The target is a bacterial ferredoxin, a member of the family of small iron–sulfur proteins that carry electrons. The site lies mostly near its C-terminus, where a short strand runs into a loop rich in ring-shaped side chains, and it extends onto neighboring loops that bear charged residues. The binder is a nanobody, numbered sequentially along its chain and not by an antibody scheme.

Target sequence: METELKAAVASLGLEQYRRHIFLCADQTEAKCCAKEAGLAAWEFLKARLKELKLVGPEPLVFRTKANCLRVCVQGPVAVVYPEGVWYHSCHPPVLERIIQEHLIGGRVVTEFAFATNPHFGPA

Starting nanobody: QVQLQESGGGLVQAGGSLRLSCAASGNDIGTFEMGWYRQAPGKEREFVAGILVFTTKYADSVKGRFTISRDNAKNTVYLQMNSLKPEDTAVYYCAAYDALTRVYYWGQGTQVTVSS

A model of the two together, with the target as the first chain:
């Protein structure tokens, strides 16, 4: 029902968040890290974002658990949009830095960043 | 709001080097796509070099001769221009793109003139 979708949009603040973190967790095959490590990272991320009041109907941040982000080494792997910055080794200590420095502070955690996807233009 | 101030332009002999600087103020540029563009008389502005974090891209005409870099502590981007040619003569502009707001910011430009 379209009314249920409108309620979800409002309760999640889908039109208001500024940055979106995707975290590779819960893989069927534990290729990038142990499944337990990925799930622990995900549970930390959910809890920490809630504790900091960064999610909800007026969010700064949106979060998504992905079963796989196709980079199957040095996990857990995350990517933050809209900047398109990819992070490796996203265990809770690294996630805390990503939250504080990138998601809140607008600075890349360069030590753990391994790729970006810029779109150089205009002209 | 971000303001960009270029410096380091000037007159140089062919084969020489110059280093352009782009100092940003008003906001941290750490997540911005930073770039150098140039415009020669009678021509359209063209992309020269860009950097996002550590990812760089260069126009084919400058590959191997120009190097873009950044100093986050100084909120500054650089363009090291080596083996300069007369066809590199142009006004060089610094640009910053903020993916969050989808806004481009431009400097006023600095003249580079390469004599033969």
């Amino acid at each position: 029902m379209e009314t249920e979708l409108k309620a979800a949009v409002a309760s999640l603040g889908l039109e208001q968040y500024r940055r979106h973190i995707f975290l590779c967790a819960d893989q069927t095959e534990a290729k990038c890290c142990a499944k337990e490590a990925g799930l622990a990272a995900w549970e930390f991320l959910k809890a920490r974002l809630k504790e900091l009041k960064l999610v909800g109907p007026e969010p700064l941040v949106f979060r998504t658990k992905a079963n796989c982000l196709r980079v199957c080494v040095q996990g857990p792997v995350a990517v933050v949009y809209p900047e398109g910055v990819w992070y490796h080794s996203c265990h809770p200590p690294v996630l805390e830095r990503i939250i504080q420095e990138h998601l809140i502070g607008g600075r890349v955690v360069t030590e753990f960043a391994f790729a970006t996807n810029p779109h150089f233009g205009p002209a | 709001q971000v303001q960009l101030q270029e410096s380091g332009g000037g007159l140089v002999q062919a084969g020489g080097s110059l280093r352009l600087s782009c100092a940003a103020s008003g906001n941290d540029i750490g997540t911005f796509e930073m770039g150098w563009y140039r415009q020669a008389p009678g021509k359209e502005r063209e992309f020269v070099a860009g950097i996002l974090v550590f990812t760089t891209k260069y126009a084919d005409s400058v590959k191997g001769r120009f190097t873009i870099s950044r100093d986050n502590a100084k909120n500054t981007v650089y363009l090291q221009m080596n083996s300069l040619k007369p066809e590199d003569t142009a006004v060089y502009y610094c640009a910053a793109y903020d993916a969050l707001t989808r806004v481009y910011y431009w400097g006023q430009g600095t003249q580079v003139t390469v004599s033969s």

Every structure described here is a prediction, and every effect on binding is computed from those models, not measured.

In the starting complex, the nanobody's CDR2 lies along the target strand that ends at T116. The following target loop, P118, H119, F120, G121 and P122, meets E33 of CDR1, K57 of CDR2, Y104 of CDR3 and the framework residues Y37, F47 and W106. CDR3 also reaches target R18, R19 and P82, while the nanobody's T31 rests against target E83, G106 and R107. Each mutant is made from the running best and compared with it, beginning with this design.

The first mutant carries E33→N in CDR1, and predicted affinity falls sharply. The glutamate lies against target P118, H119 and F120 and hydrogen-bonds to the backbone of H119. Asparagine is one carbon shorter and uncharged, so it may be unable to make the same bond. The mutant cannot be placed reliably on the target, however, so there are no new contacts to test that idea against.

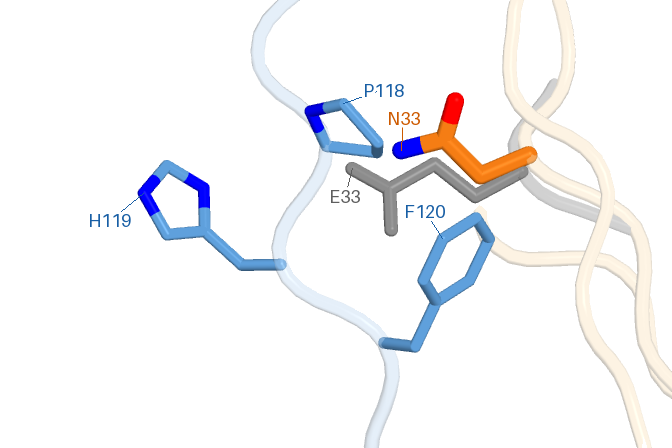
E33→N laid onto the earlier pose beside target P118, H119 and F120, with the old side chain in gray, the new one in orange and target residues in blue. In every panel, a dashed line is a polar contact in that particular model; only those that persist from model to model count as bonds in the text.

With E33→I at the same position, predicted binding is weaker. Isoleucine still touches target P118 and F120, but its hydrocarbon side chain cannot hydrogen-bond, and the link to H119 disappears. The nanobody's Y37 and W106 also lose their hold on the end of the target loop. New bonds from T31, T55 and K57 to the target backbone apparently do not make up the difference.

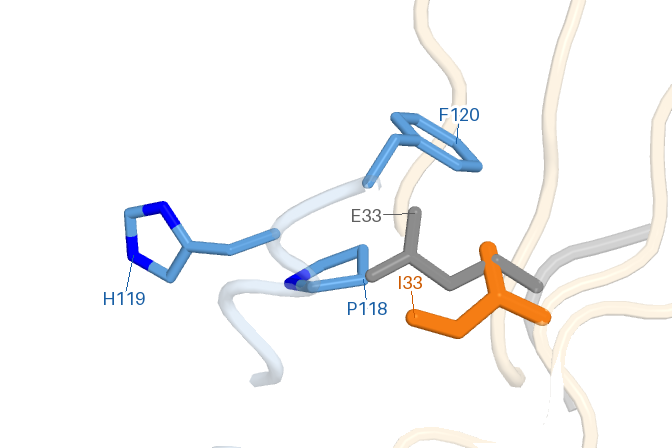
E33→I with target P118, H119 and F120.

G30→E, also in CDR1, leaves predicted affinity essentially unchanged. The glycine only grazes target V108, whereas the glutamate reaches R107. An acid beside an arginine looks attractive, but no salt bridge appears, and an exposed contact at the rim may be worth little when water competes for both charges. The substitution is not kept.

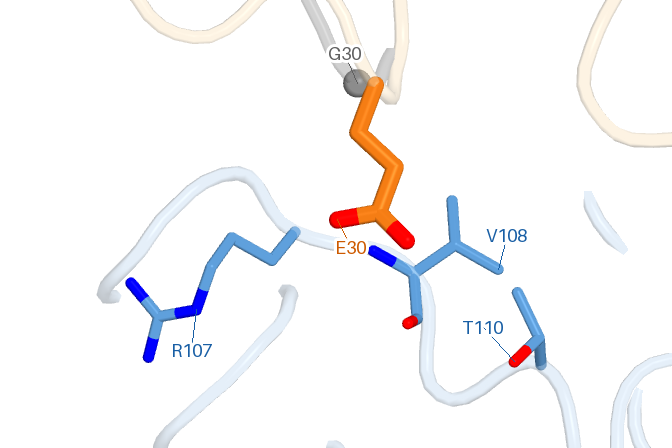
G30→E near target R107, V108 and T110.

The next mutant, K57→H in CDR2, scores below the running best. The long lysine side chain rests against target F120, and histidine trades that contact for a hydrogen bond to the F120 backbone. The nanobody gains some other contacts with the loop, but L52 loses its backbone bond to target T116, V53 leaves the same residue, and Y37 leaves P122. A plausible reading is that CDR2 loosens its grip on the strand as the histidine engages the loop.

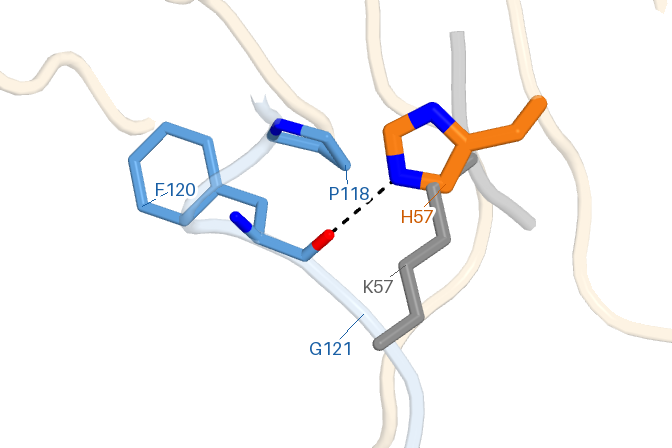
K57→H with target P118, F120 and G121.

For Y104→L in CDR3, predicted affinity increases. The tyrosine lies against target G121 and P122 and hydrogen-bonds to the G121 backbone, while the smaller leucine touches F120. Its neighbors adjust too: the nanobody's A95 reaches F120, F47 reaches G121, and K57 exchanges its packing against F120 for a bond to that residue's backbone. Y37 gives up its bond to G121 and its contact with P122.

Removing the bulky phenol probably lets the target loop settle differently, with more nonpolar surface around F120. Notice that a design can give up hydrogen bonds and still improve in the prediction. This mutant becomes the running best.

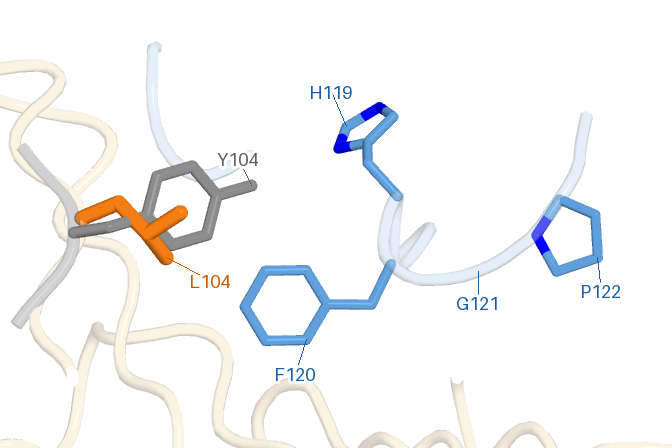
Y104→L beside target H119, F120, G121 and P122.

T55→S in CDR2 is expected to give a weaker binder. Both residues hydrogen-bond to target T116 and touch P118, so the contacts do not explain the result. Threonine's extra methyl group may fill space or help orient the hydroxyl, but that is conjecture.

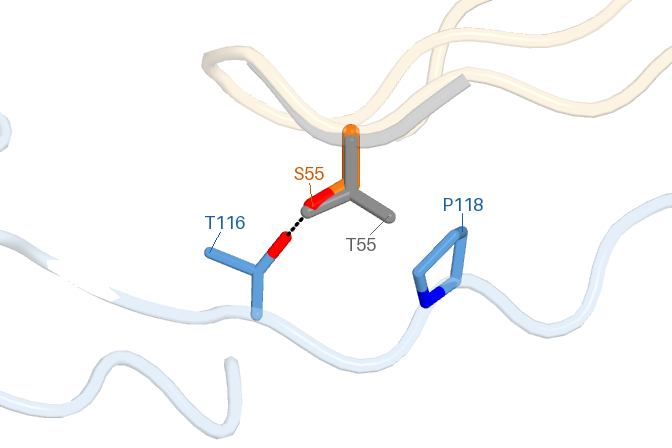
T55→S with target T116 and P118.

The following mutant combines T31→Y in CDR1 with A96→P in CDR3, and its predicted binding is much weaker. In the running best, T31 fits among target E83, G106 and R107, and A96 only brushes F120. No dependable model of the mutant complex emerges. Tyrosine may be too large for the threonine's niche, or proline may distort the base of CDR3, and we cannot tell which substitution is responsible.

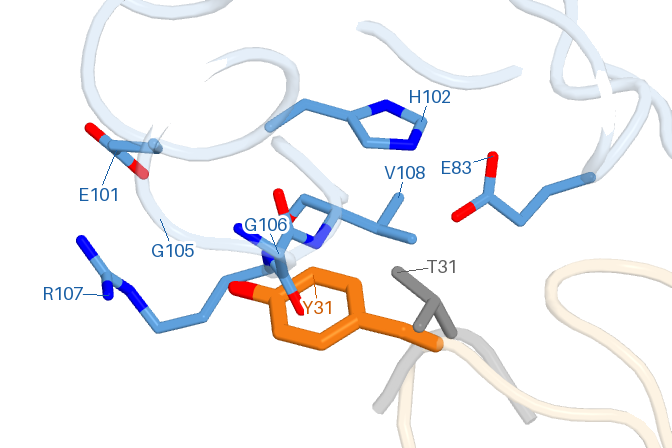
T31→Y laid onto the earlier pose, among target residues including E83, G106, R107 and V108.

A99→K in CDR3 brings a large decrease in predicted affinity. The alanine sits against target P82, a compact nonpolar pairing. One might expect lysine to benefit from the adjacent target E83, but the prediction finds no convincing way to seat this mutant. The long, charged side chain may simply not fit the space.

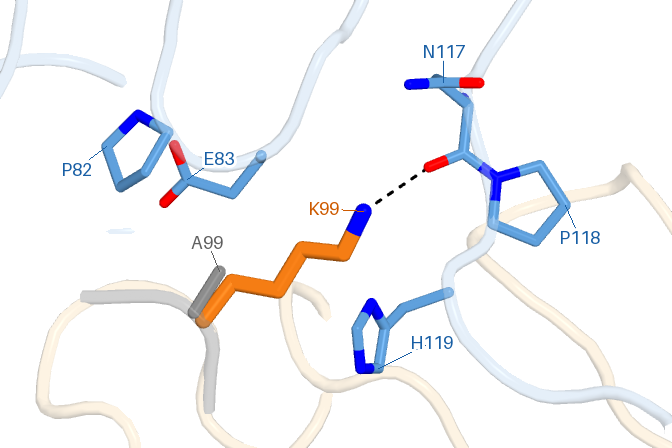
A99→K near target P82, E83, N117, P118 and H119.

With Y97→V, again in CDR3, the mutant scores far below the running best. The tyrosine lies against target F120, one aromatic residue meeting another. Valine is hydrophobic but much shorter, and would probably leave a gap there or alter the shape of CDR3. Its placement on the target is too uncertain for new contacts to be read.

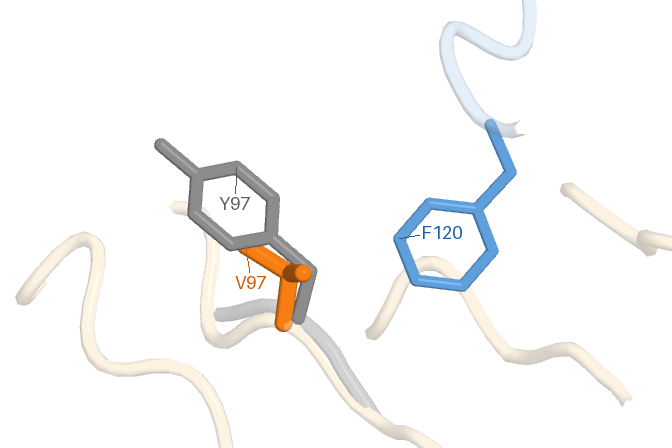
Y97→V laid onto the earlier pose next to target F120.

Back in CDR2, L52→Y makes predicted binding stronger. Leucine touches target T116 and P118 and bonds to T116 through its own backbone. Tyrosine loses that bond but keeps both contacts, and its ring extends to E83, V85 and F120. Nearby, the nanobody's Y37 now bonds to the F120 backbone, K57 again rests against F120, and Y97 reaches G121. T31 loses its contact with target E83, E33 its packing against H119, and F47 its contact with G121.

The gain plausibly comes from one broad side chain spanning the strand, the loop and the neighboring patch around V85. Tyrosine suits such a mixed surface, with a ring for the nonpolar residues and a polar tip that tolerates nearby charge. The running best now carries both L104 and Y52.

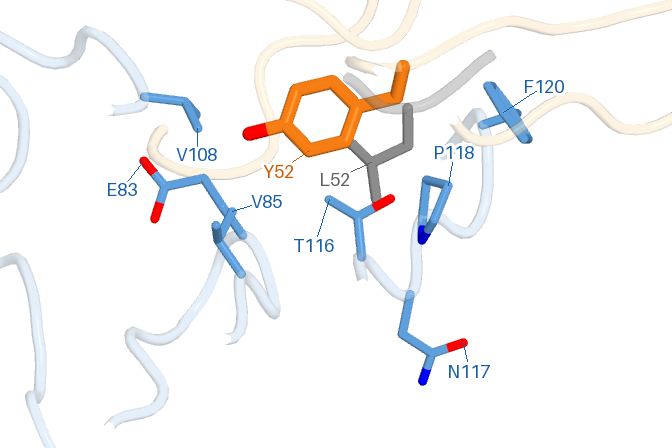
L52→Y among target residues including E83, V85, T116, P118 and F120.

When E33→L is paired with A99→S, predicted affinity drops steeply. By this stage E33 hydrogen-bonds to the backbone of both target H119 and F120. Leucine keeps the packing against P118 and F120 but makes neither bond, and the nanobody's Y37 loses its own bond to F120. At position 99, serine skims target P82 and E83 just as alanine does. The visible damage centers on position 33, although the serine's share cannot be separated.

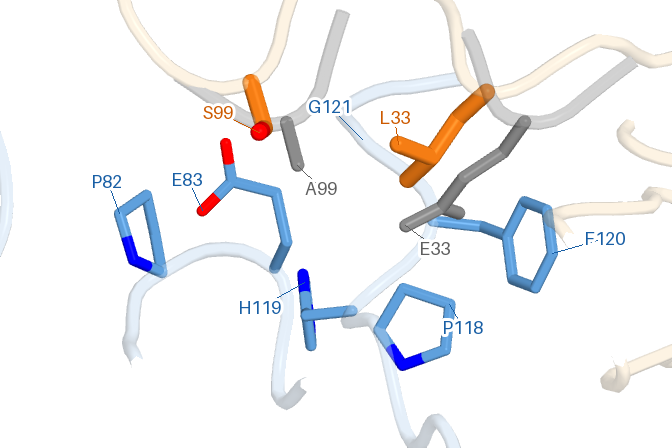
E33→L and A99→S with target P82, E83 and the loop from P118 to G121.

Another double mutant, V53→N with A99→L, is expected to be a far weaker binder. The CDR2 valine touches target V108 and T116, and the polar asparagine retains only T116. Leucine at 99 makes firmer contact with P82 than alanine does, but the nanobody's Y97 comes away from F120. Either the loss of the valine-to-valine contact or crowding in CDR3 could account for the outcome.

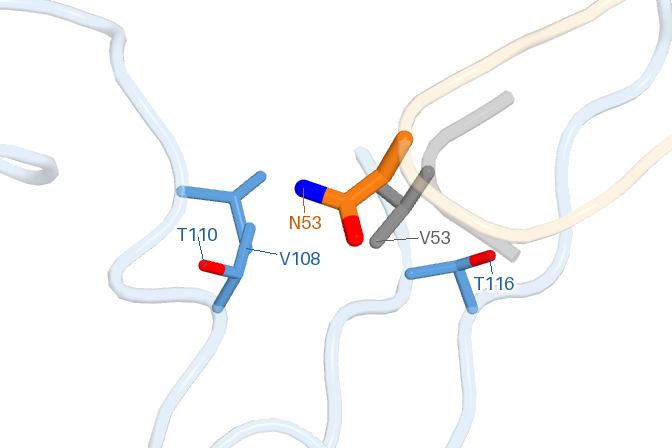
V53→N with target V108, T110 and T116.

The conservative substitution E33→Q also scores below the running best. Glutamine has nearly the shape of glutamate and preserves the contacts with target P118 and F120, as well as the bond to the H119 backbone. The bond to F120 is lost, and so are the contacts of the nanobody's Y97 with F120 and F54 with T116, though Y52 and T55 gain bonds to T116. A carboxylate accepts hydrogen bonds at both oxygens, so it may suit successive backbone NH groups better than an amide does.

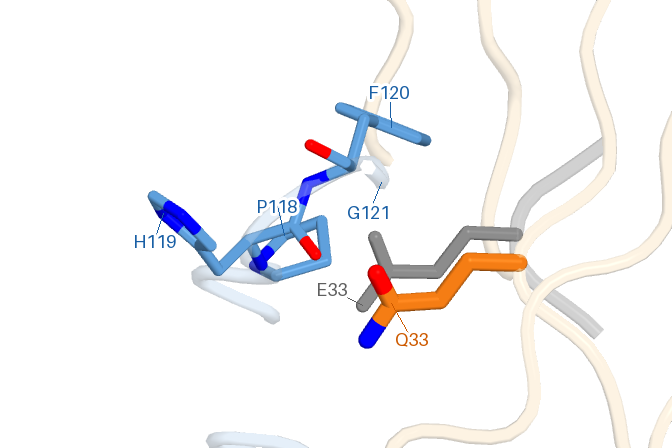
E33→Q with target P118, H119, F120 and G121.

L104→I makes no appreciable difference to predicted binding. In the current complex, the leucine has only a glancing contact with target P122, and isoleucine has no consistent contact at all. This suggests that the earlier gain at 104 owed more to removing tyrosine than to the exact shape of leucine. L104 stays.

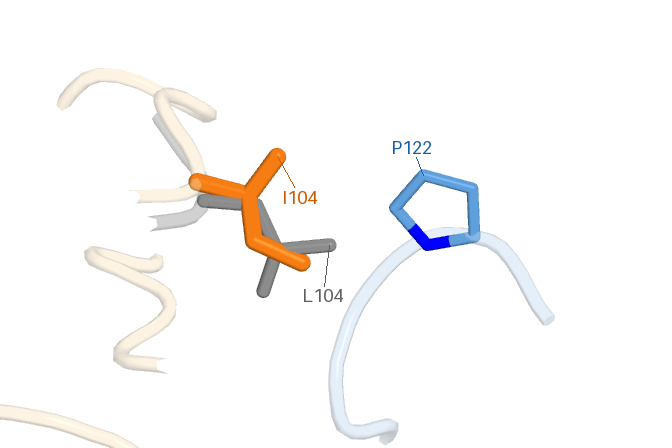
L104→I near target P122.

With E33→G, predicted affinity decreases. Glycine has no side chain to bond to target H119 and F120, and it makes only faint contact with F120. The nanobody's Y97 reaches H119, A99 closes on P82 and T55 gains a bond to the T116 backbone, but these do not offset the loss. The contacts do not explain why removing the side chain costs less than asparagine did in the starting design.

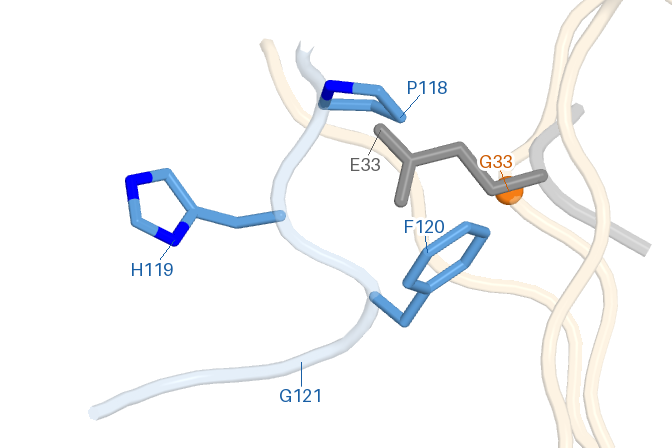
E33→G with target P118, H119, F120 and G121.

The CDR3 pair L100→A and T101→V scores above the running best. Before the change, L100 touches target R18, R19 and P82, while T101 scarcely reaches R18. Afterward, A100 keeps R19, V101 lies against R18, and A99 settles against P82. The nanobody's T55 also gains a bond to the target T116 backbone.

The contacts once made by a single leucine are now shared among neighboring small residues, which may let the loop sit more comfortably. Arginine has a hydrocarbon stem, so valine and alanine are reasonable partners for it. Neither substitution is tested alone, so the credit belongs to the pair, and both are kept.

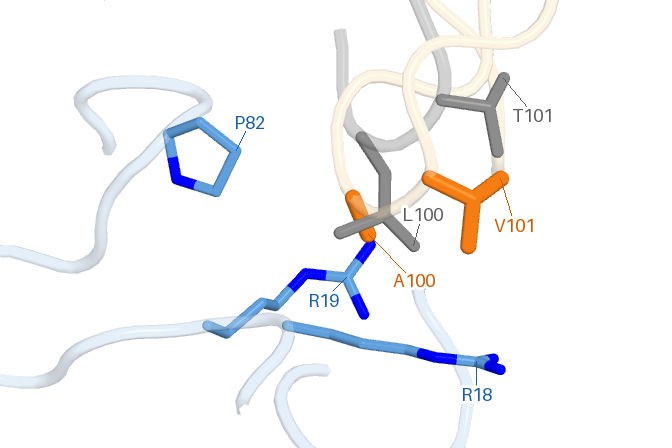
L100→A and T101→V with target R18, R19 and P82.

This last mutant is the best design overall. It carries L52→Y, L100→A, T101→V and Y104→L, its interface is modelled with confidence, and its predicted binding is much stronger than that of the starting design.

Final nanobody: QVQLQESGGGLVQAGGSLRLSCAASGNDIGTFEMGWYRQAPGKEREFVAGIYVFTTKYADSVKGRFTISRDNAKNTVYLQMNSLKPEDTAVYYCAAYDAAVRVLYWGQGTQVTVSS

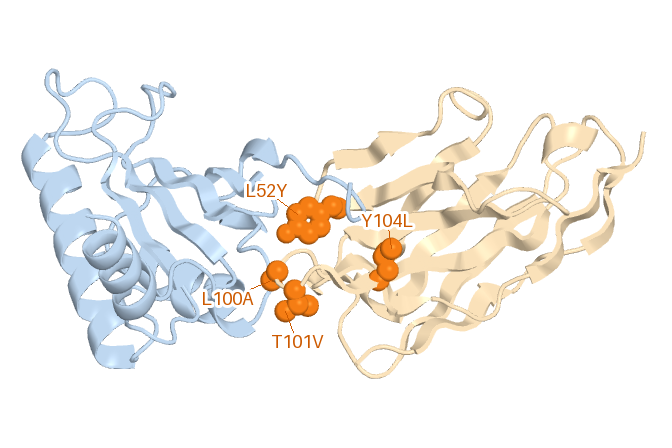
The whole final complex, with the target in pale blue, the nanobody in pale orange and the side chains that differ from the start as orange spheres.

Taken together, the predictions favor a binder that surrounds target F120 and hydrogen-bonds to the backbone of its loop. Nanobody position 33 does best with glutamate, which outperforms every replacement tried. Tyrosine at 97 and lysine at 57 lie against F120, supported by framework Y37 and F47. In CDR2, the models favor tyrosine at 52 to bridge target V85, T116, P118 and F120, and threonine at 55 to bond to T116, with V53 and F54 providing nonpolar contact along the strand.

In CDR3, the favored arrangement is small and nonpolar, with A99, A100 and V101 facing target P82, R19 and R18. At 104, leucine is preferred to tyrosine and isoleucine does about as well, while position 30 accepts glycine or glutamate. The predictions argue against replacing E33, shrinking Y97 to valine, or introducing lysine at 99, histidine at 57 or serine at 55. Tyrosine at 31, proline at 96, asparagine at 53 and serine or leucine at 99 also call for caution, though each appears only in an unfavorable double mutant.